Designing a minibinder against a GDSL-type esterase

The target is a GDSL-type esterase/lipase family protein from Akkermansia muciniphila.

Target sequence: MAHGRYGTGSQDFSALLHLLAGTNNIGLWKGRQPAEQTVKGIREIAVRLLKRFPETRLILMEVTPYGPDPDSPLRRRQEEINRLLRRLELPRTTILSINGSLLKPDGTFREGMFKDHVHLTEKGYQAWADALLPLLNGEG

Starting binder sequence: MSKVKKLVIFMNDGKLKILDEKSKDFKKYLKKVIKNNKYAKDILEILKEKGFSDELSISYGDFNAIIVVE

Predicted complex (target, then binder):
């Protein structure tokens, strides 16, 4: 069992890159930037990472919920972005969402997951880690 | 370049160590991530070049972390 051991990894083949991007983009533009433009930027970053690290896999995260109100323009923009992300066809890439762990069925925030309108608590980050650990193959 | 604001370290027991700039061990763990993970520097450079400041996660060997950048 190699769990908890310090050291450099022995190879690149199982390096797992994970990217969650777009949250600041929604906030900066207050929902005015078209979802297509945001997704174009995310795609460009992903393509660059995949080219620079050809032996890696990429986990592209759907953007986490922005704002507590499921009917707000910010939430609609966040979901538009995620719909477009799901359509991306990129090599070595998996689209992952943790948003079912962050939201109640009615779309409001699950208690304890957010410390403000957008930032996760420790419990929220644990949901993220729990989703990633099985994909890391090394049990983290 | 965007500044690293937070580190979320995956601990051996499955729990997290969450550090921000005010944490006394922040610089220590940030140095460990940068020194021991060859992908971390290159990923941070790519994010800087594209002007994105969001979260990234990287796994290399036994060291797993989420790096939050602003």
């Amino acid at each position: 069992m190699a769990h908890g051991r310090y050291g450099t990894g022995s190879q690149d083949f199982s390096a797992l890159l994970h990217l969650l991007a777009g949250t600041n983009n929604i906030g900066l533009w207050k929902g005015r930037q078209p979802a297509e433009q945001t997704v174009k930027g995310i795609r460009e970053i992903a393509v660059r990472l995949l080219k620079r690290f050809p032996e890696t896999r990429l986990i592209l995260m759907e953007v986490t919920p922005y704002g507590p109100d499921p009917d707000s323009p910010l939430r609609r923009r966040q979901e538009e972005i995620n719909r477009l992300l799901r359509r991306l066809e990129l090599p070595r890439t998996t689209i992952l969402s943790i948003n079912g762990s962050l939201l109640k069925p009615d779309g409001t925030f699950r208690e304890g997951m957010f410390k403000d309108h957008v930032h996760l608590t420790e419990k929220g980050y644990q949901a993220w880690a729990d989703a990633l650990l099985p994909l890391l193959n090394g049990e983290g | 370049m965007s500044k690293v604001k937070k580190l979320v370290i995956f601990m051996n027991d499955g729990k997290l160590k969450i550090l921000d700039e005010k944490s006394k061990d922040f610089k220590k763990y940030l140095k460990k991530v940068i020194k021991n993970n060859k992908y971390a520097k290159d990923i941070l450079e790519i994010l800087k070049e594209k002007g994105f400041s969001d979260e990234l996660s990287i796994s290399y060997g036994d060291f797993n972390a989420i790096i939050v950048v602003e």

All structures and effects on binding described here are a model's predictions, plausible but not measured.

The first variant makes the binder mutation S57G. S57 lies in a strand and hydrogen-bonds to target H18. The predicted binding is essentially unchanged. Glycine keeps the backbone pairing with H18, which suggests that the serine side chain adds little in this setting. The starting design is retained.

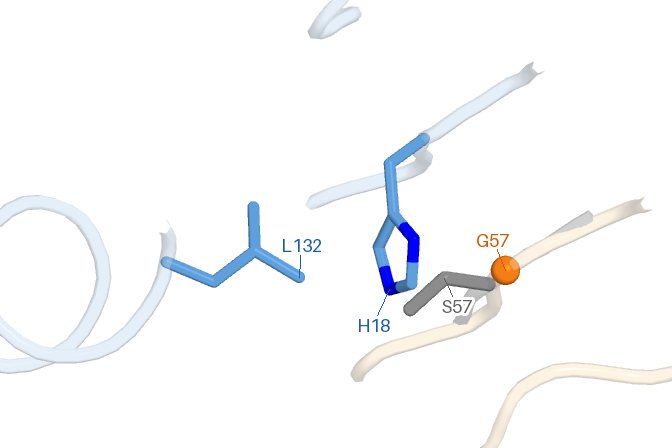
S57G beside target H18 and L132, with the old side chain in gray, the new one in orange and target residues in blue. Throughout, dashed lines are the polar contacts of just the one model drawn; some don't hold up in repeat predictions, and the text doesn't count them.

The next variant combines two strand mutations, L16V and E55Q. Binder L16 rests against target Y125 and Q126, while E55 pairs with the backbone of target L20 and touches W128. This variant comes out ahead in the prediction. V16 makes a backbone hydrogen bond to target Q126, and Q55 adds a hydrogen bond to Y125. Either could explain the gain, and both are carried forward.

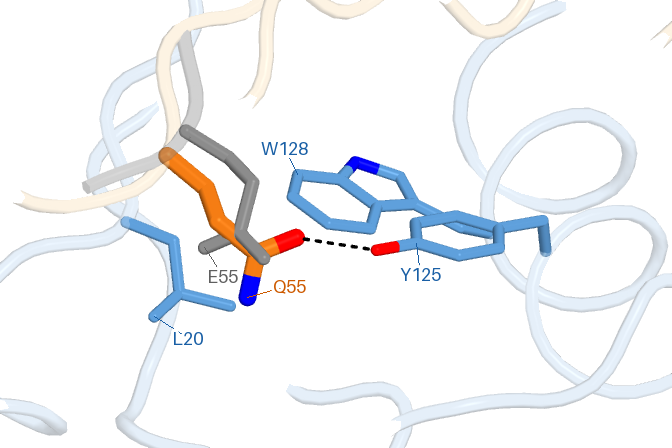
E55Q with target L20, Y125 and W128.

L56I alters a strand residue that only grazes target H18. The variant finishes level with the best design so far. Isoleucine reaches target L19, but binder I46 and I66 lose contacts, perhaps cancelling the benefit. The mutation is set aside.

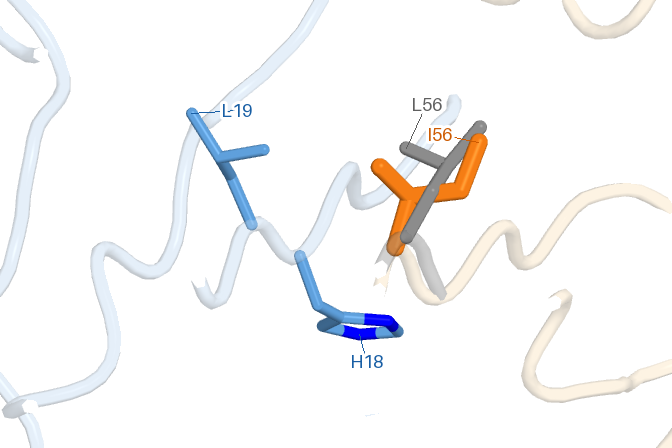
L56I with target H18 and L19.

K50N, Q55L and S59L are tried together. K50, in the binder's second helix, forms a salt bridge with target E44 and touches I45. Q55 hydrogen-bonds to target Y125, and S59 to H18, and both pair with the target's backbone. The prediction hardly moves. Those polar links disappear, while L55 meets target A21 and binder I58 reaches target L132. New nonpolar contacts may offset the losses, but none of the mutations is kept.

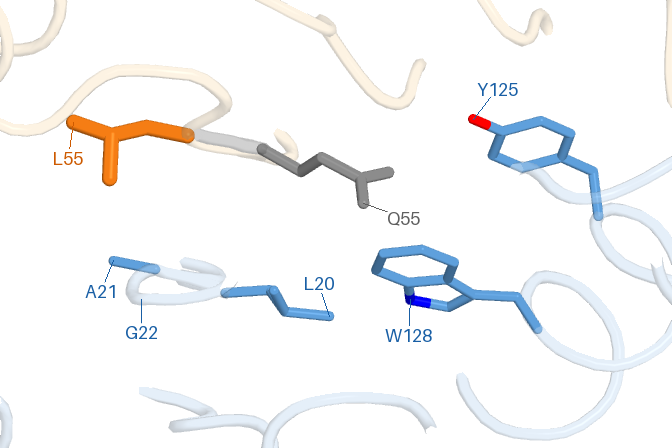
Q55L with target L20, A21, G22, Y125 and W128.

Another variant joins K50S and D54A with L56I. Besides the K50 salt bridge, the original contacts include hydrogen bonds from binder D54 to the backbone of target G22 and T23. Tighter binding is predicted. The binder shifts, with S50 against target I45, A54 against A21, and I56 against L19 and L49. Smaller side chains may let it settle onto this nonpolar patch. Since L56I alone was neutral, the gain appears to need at least one of the others. All three are adopted.

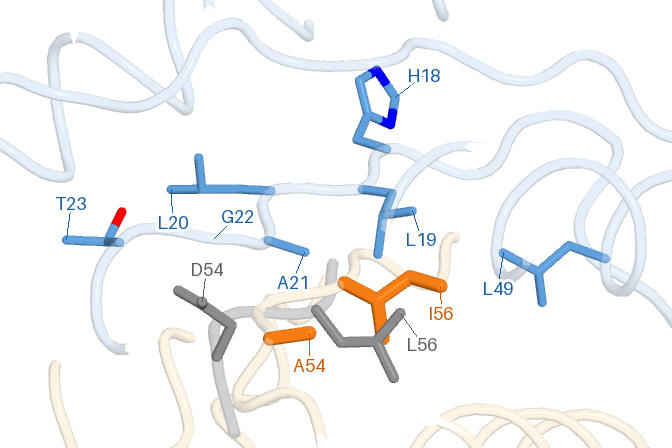
D54A and L56I with target H18 through T23 and L49.

E49S, Q55I and S57D come next. Helix residue E49 forms a salt bridge with target R48, Q55 contacts target L20, Y125 and W128, and S57 hydrogen-bonds to H18. The variant falls far behind in the prediction. S49 keeps only a hydrogen bond to R48, I55 loses Y125, and D57 brings a charge against H18. Any of these might be costly, and all are discarded.

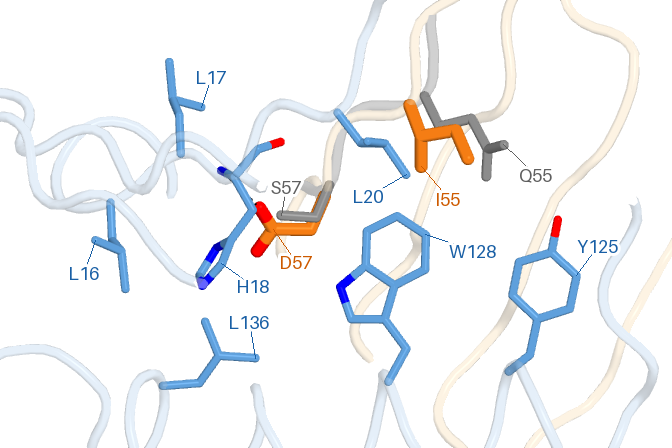
Q55I and S57D among target residues including H18, L20, Y125 and W128.

K15L, L47N and F52N form the following variant. Binder K15 brushes target Q126, and L47 lies lightly against target L19 and I45. F52, in a loop, nestles among target G22, N25, G41, I42 and I45. Binding is predicted to be much weaker. L15 changes little, N47 has no lasting contact, and N52 only skims target N24. Losing hydrophobic side chains around target I45 is a likely cause, and the variant is dropped.

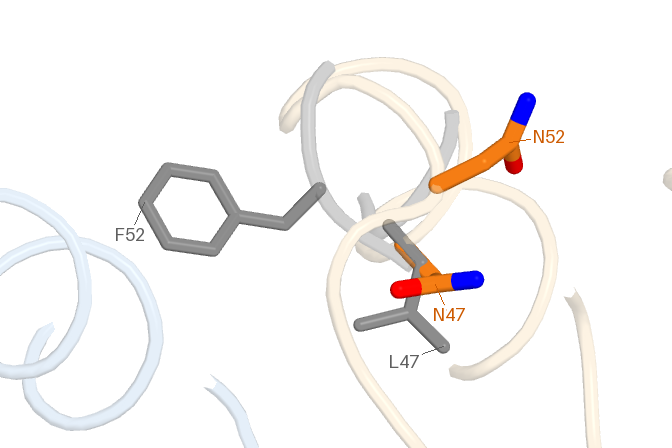
F52N and L47N, with the old binder laid onto the new pose and no target residue close enough to draw.

Q55V on its own replaces the glutamine that hydrogen-bonds to target Y125. It comes out behind in the prediction and is not kept. Valine preserves the backbone pairing with target L20 and the contact with W128, but no longer reaches Y125. A short, branched side chain seems a poor substitute, consistent with the variant containing Q55I, although the one containing the unbranched-at-the-base leucine broke even.

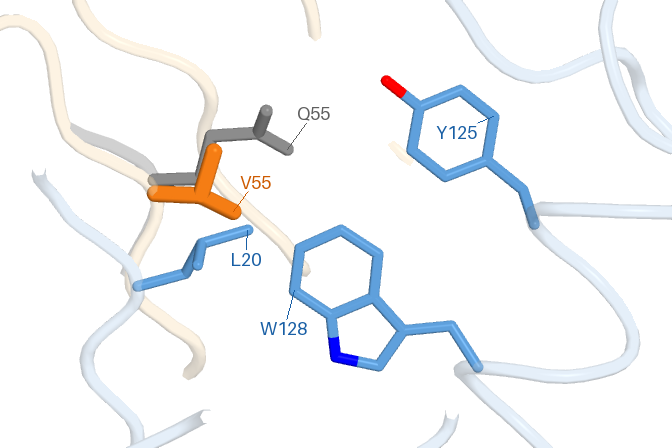
Q55V with target L20, Y125 and W128.

S53Q, A54L and S57A alter the binder's loop and the strand after it. S53 hydrogen-bonds to target N24, A54 touches A21, and S57 pairs with H18. The model predicts weaker binding. Q53 keeps its bond and L54 reaches target I45, but A57 loses the backbone pairing, and binder I56 loses target L19. The added bulk may displace the strand. These mutations are left out.

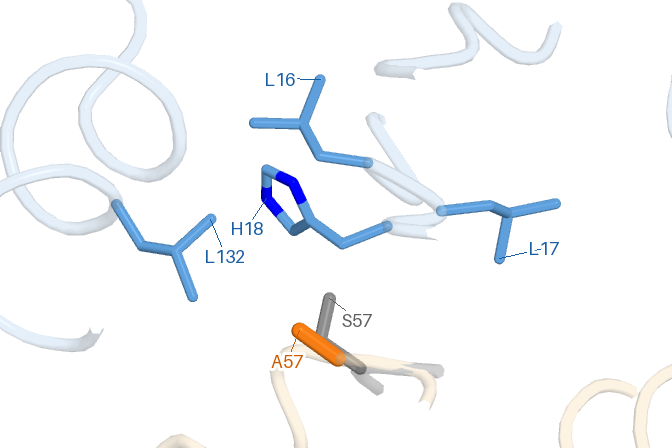
S57A with target L16, L17, H18 and L132.

Y39V is paired with I58T. Helix residue Y39 lies against target F13 and F53, and strand residue I58 just reaches target S14. This pair is predicted to bind more weakly and is discarded. V39 still touches both phenylalanines, and T58 gains hydrogen bonds to the backbone of target F13 and L16. Binder I56, S57 and Y60 lose contacts, but the cause of the decline is unclear.

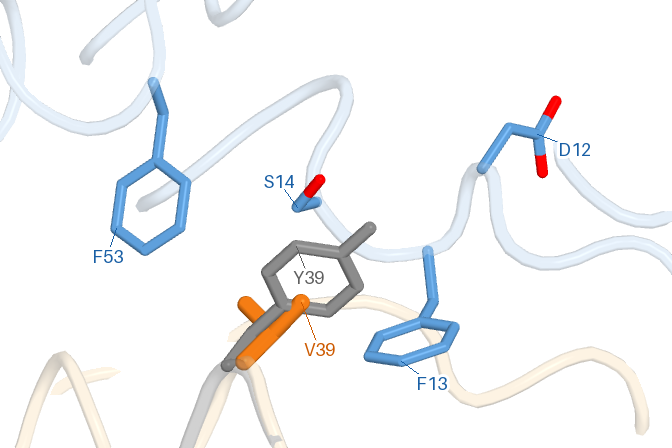
Y39V with target D12, F13, S14 and F53.

F52N is now tested alone, removing the ring that sits against target G41, I42 and I45. It trails the best design so far in the prediction. Asparagine makes only a glancing contact with target N25, presumably leaving the hydrophobic site unfilled. The loss is smaller than with K15L and L47N present, so those probably added to it. F52 stays.

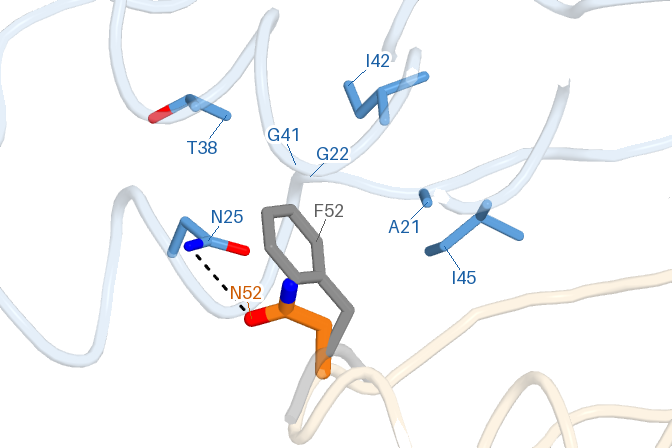
F52N with target A21, G22, N25, T38, G41, I42 and I45.

S57G is tried again, on a binder that now differs at five positions. Here S57 hydrogen-bonds to both the backbone and side chain of target H18. The variant is predicted to bind more tightly, and G57 is carried forward. Glycine retains the backbone pairing, and binder I66 gains contact with target Y125. The shifted binder may fit better without a side chain here, though the contacts do not settle this. A mutation's predicted effect can evidently depend on its background.

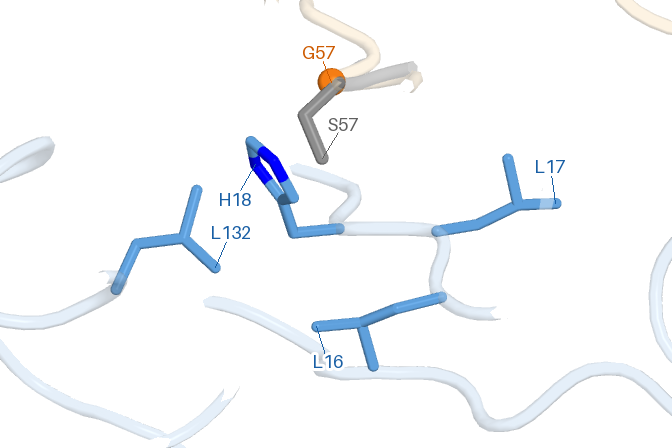
S57G with target L16, L17, H18 and L132.

V16D, E49W and A54V are introduced together. Binder V16 lies against target E122, Y125 and Q126, E49 pairs with R48, and A54 touches A21. The prediction puts this variant far behind. D16 trades its contacts on the target helix for a salt bridge with R5, W49 finds no stable partner, and V54 adds target L19. Giving up the helix contacts and the R48 salt bridge plausibly outweighs the gains. None is retained.

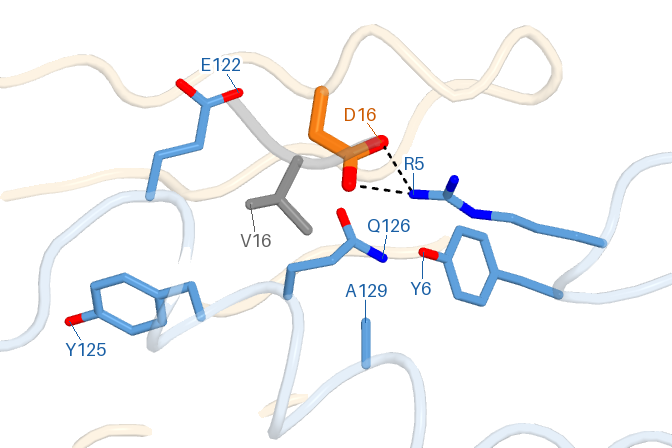
V16D with target R5, Y6, E122, Y125, Q126 and A129.

F10I changes a residue in the binder's first strand that touches target A129 and L132. Predicted binding stays about the same. Isoleucine keeps only A129, suggesting that a smaller hydrophobic residue is tolerated. F10 remains.

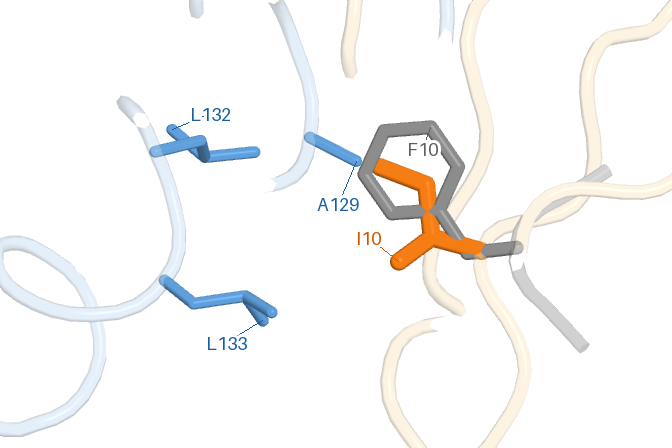
F10I with target A129, L132 and L133.

Y39N, S59P and G61E make up the next variant. Binder Y39 touches target F53, S59 touches Y6, and loop residue G61 has only faint contact with Y6 and Q11. The combination comes out ahead in the prediction. N39 meets target F13 and F53, and P59 lies against T8 and L16. E61 pairs with the backbone of target T8 and G9 and hydrogen-bonds to Q11. A firmer hold on the target's N-terminal loop is a likely reason, though no single mutation can be credited. All three are kept.

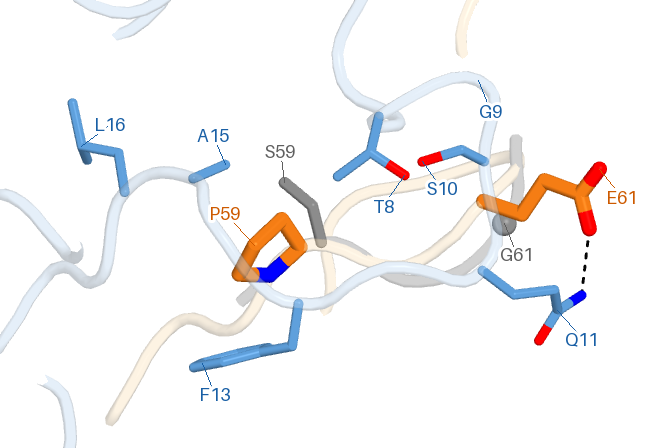
S59P and G61E with target T8, G9, S10, Q11, F13, A15 and L16.

N36L, F52M and N64D are then combined. N36, in the binder's first helix, makes no lasting target contact, F52 fills its site near target I42, and strand residue N64 touches target Y6 and hydrogen-bonds to H18. Predicted binding weakens. L36 grazes target Q11, and M52 keeps G41, I42 and I45 but loses G22, N25 and T38. D64 gains a salt bridge with target R5, while binder N12 loses its bonds to target Y6 and G7. Poorer filling of the site and a looser target loop may both contribute. The variant is not adopted.

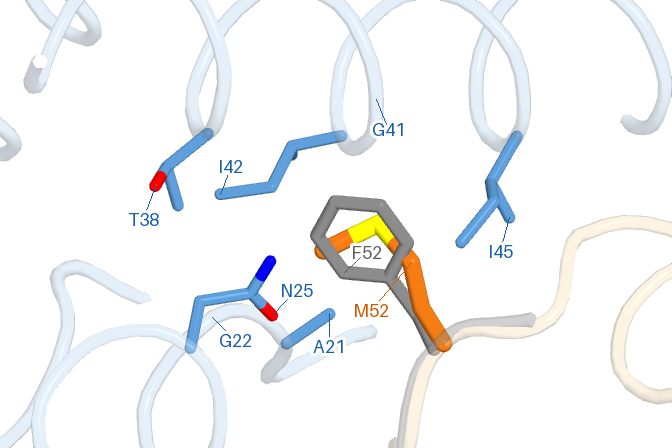
F52M with target A21, G22, N25, T38, G41, I42 and I45.

The best design overall carries L16V, Y39N, K50S, D54A, E55Q, L56I, S57G, S59P and G61E, and is predicted to bind far more tightly than the starting design.

Final binder sequence: MSKVKKLVIFMNDGKVKILDEKSKDFKKYLKKVIKNNKNAKDILEILKESGFSAQIGIPYEDFNAIIVVE

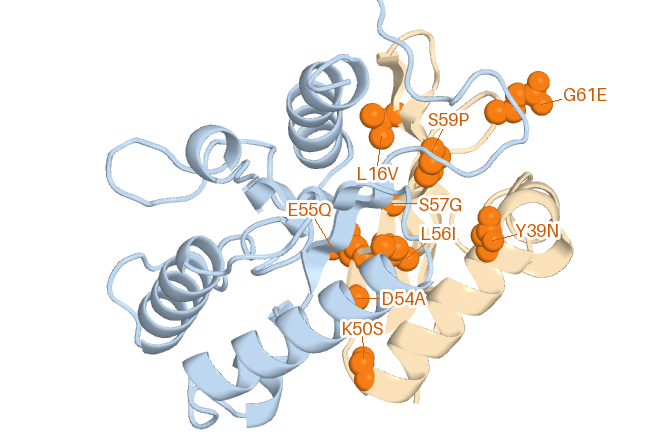
The final complex, with the target in pale blue, the binder in pale orange and side chains that differ from the start as orange spheres.

Against this target, the predictions favor a binder strand that pairs with the backbone of target H18 and L20, with glutamine at binder position 55 reaching target Y125, and glycine at 57 once the neighbouring changes are in place. They favor phenylalanine at 52 against target G41, I42 and I45. The best design also has small residues at 50 and 54, hydrophobic ones at 10, 16 and 56, a glutamate at 49 facing target R48, and P59 and E61 along the target's N-terminal loop, although most of these were tested only in combination.

The clearest things to avoid are asparagine at 52 and valine at 55, each predicted to weaken binding on its own. Aspartate at 16 or 57, bulkier residues at 54 and loss of the glutamate at 49 are also suspect, since each appears only in variants that come out behind in the prediction.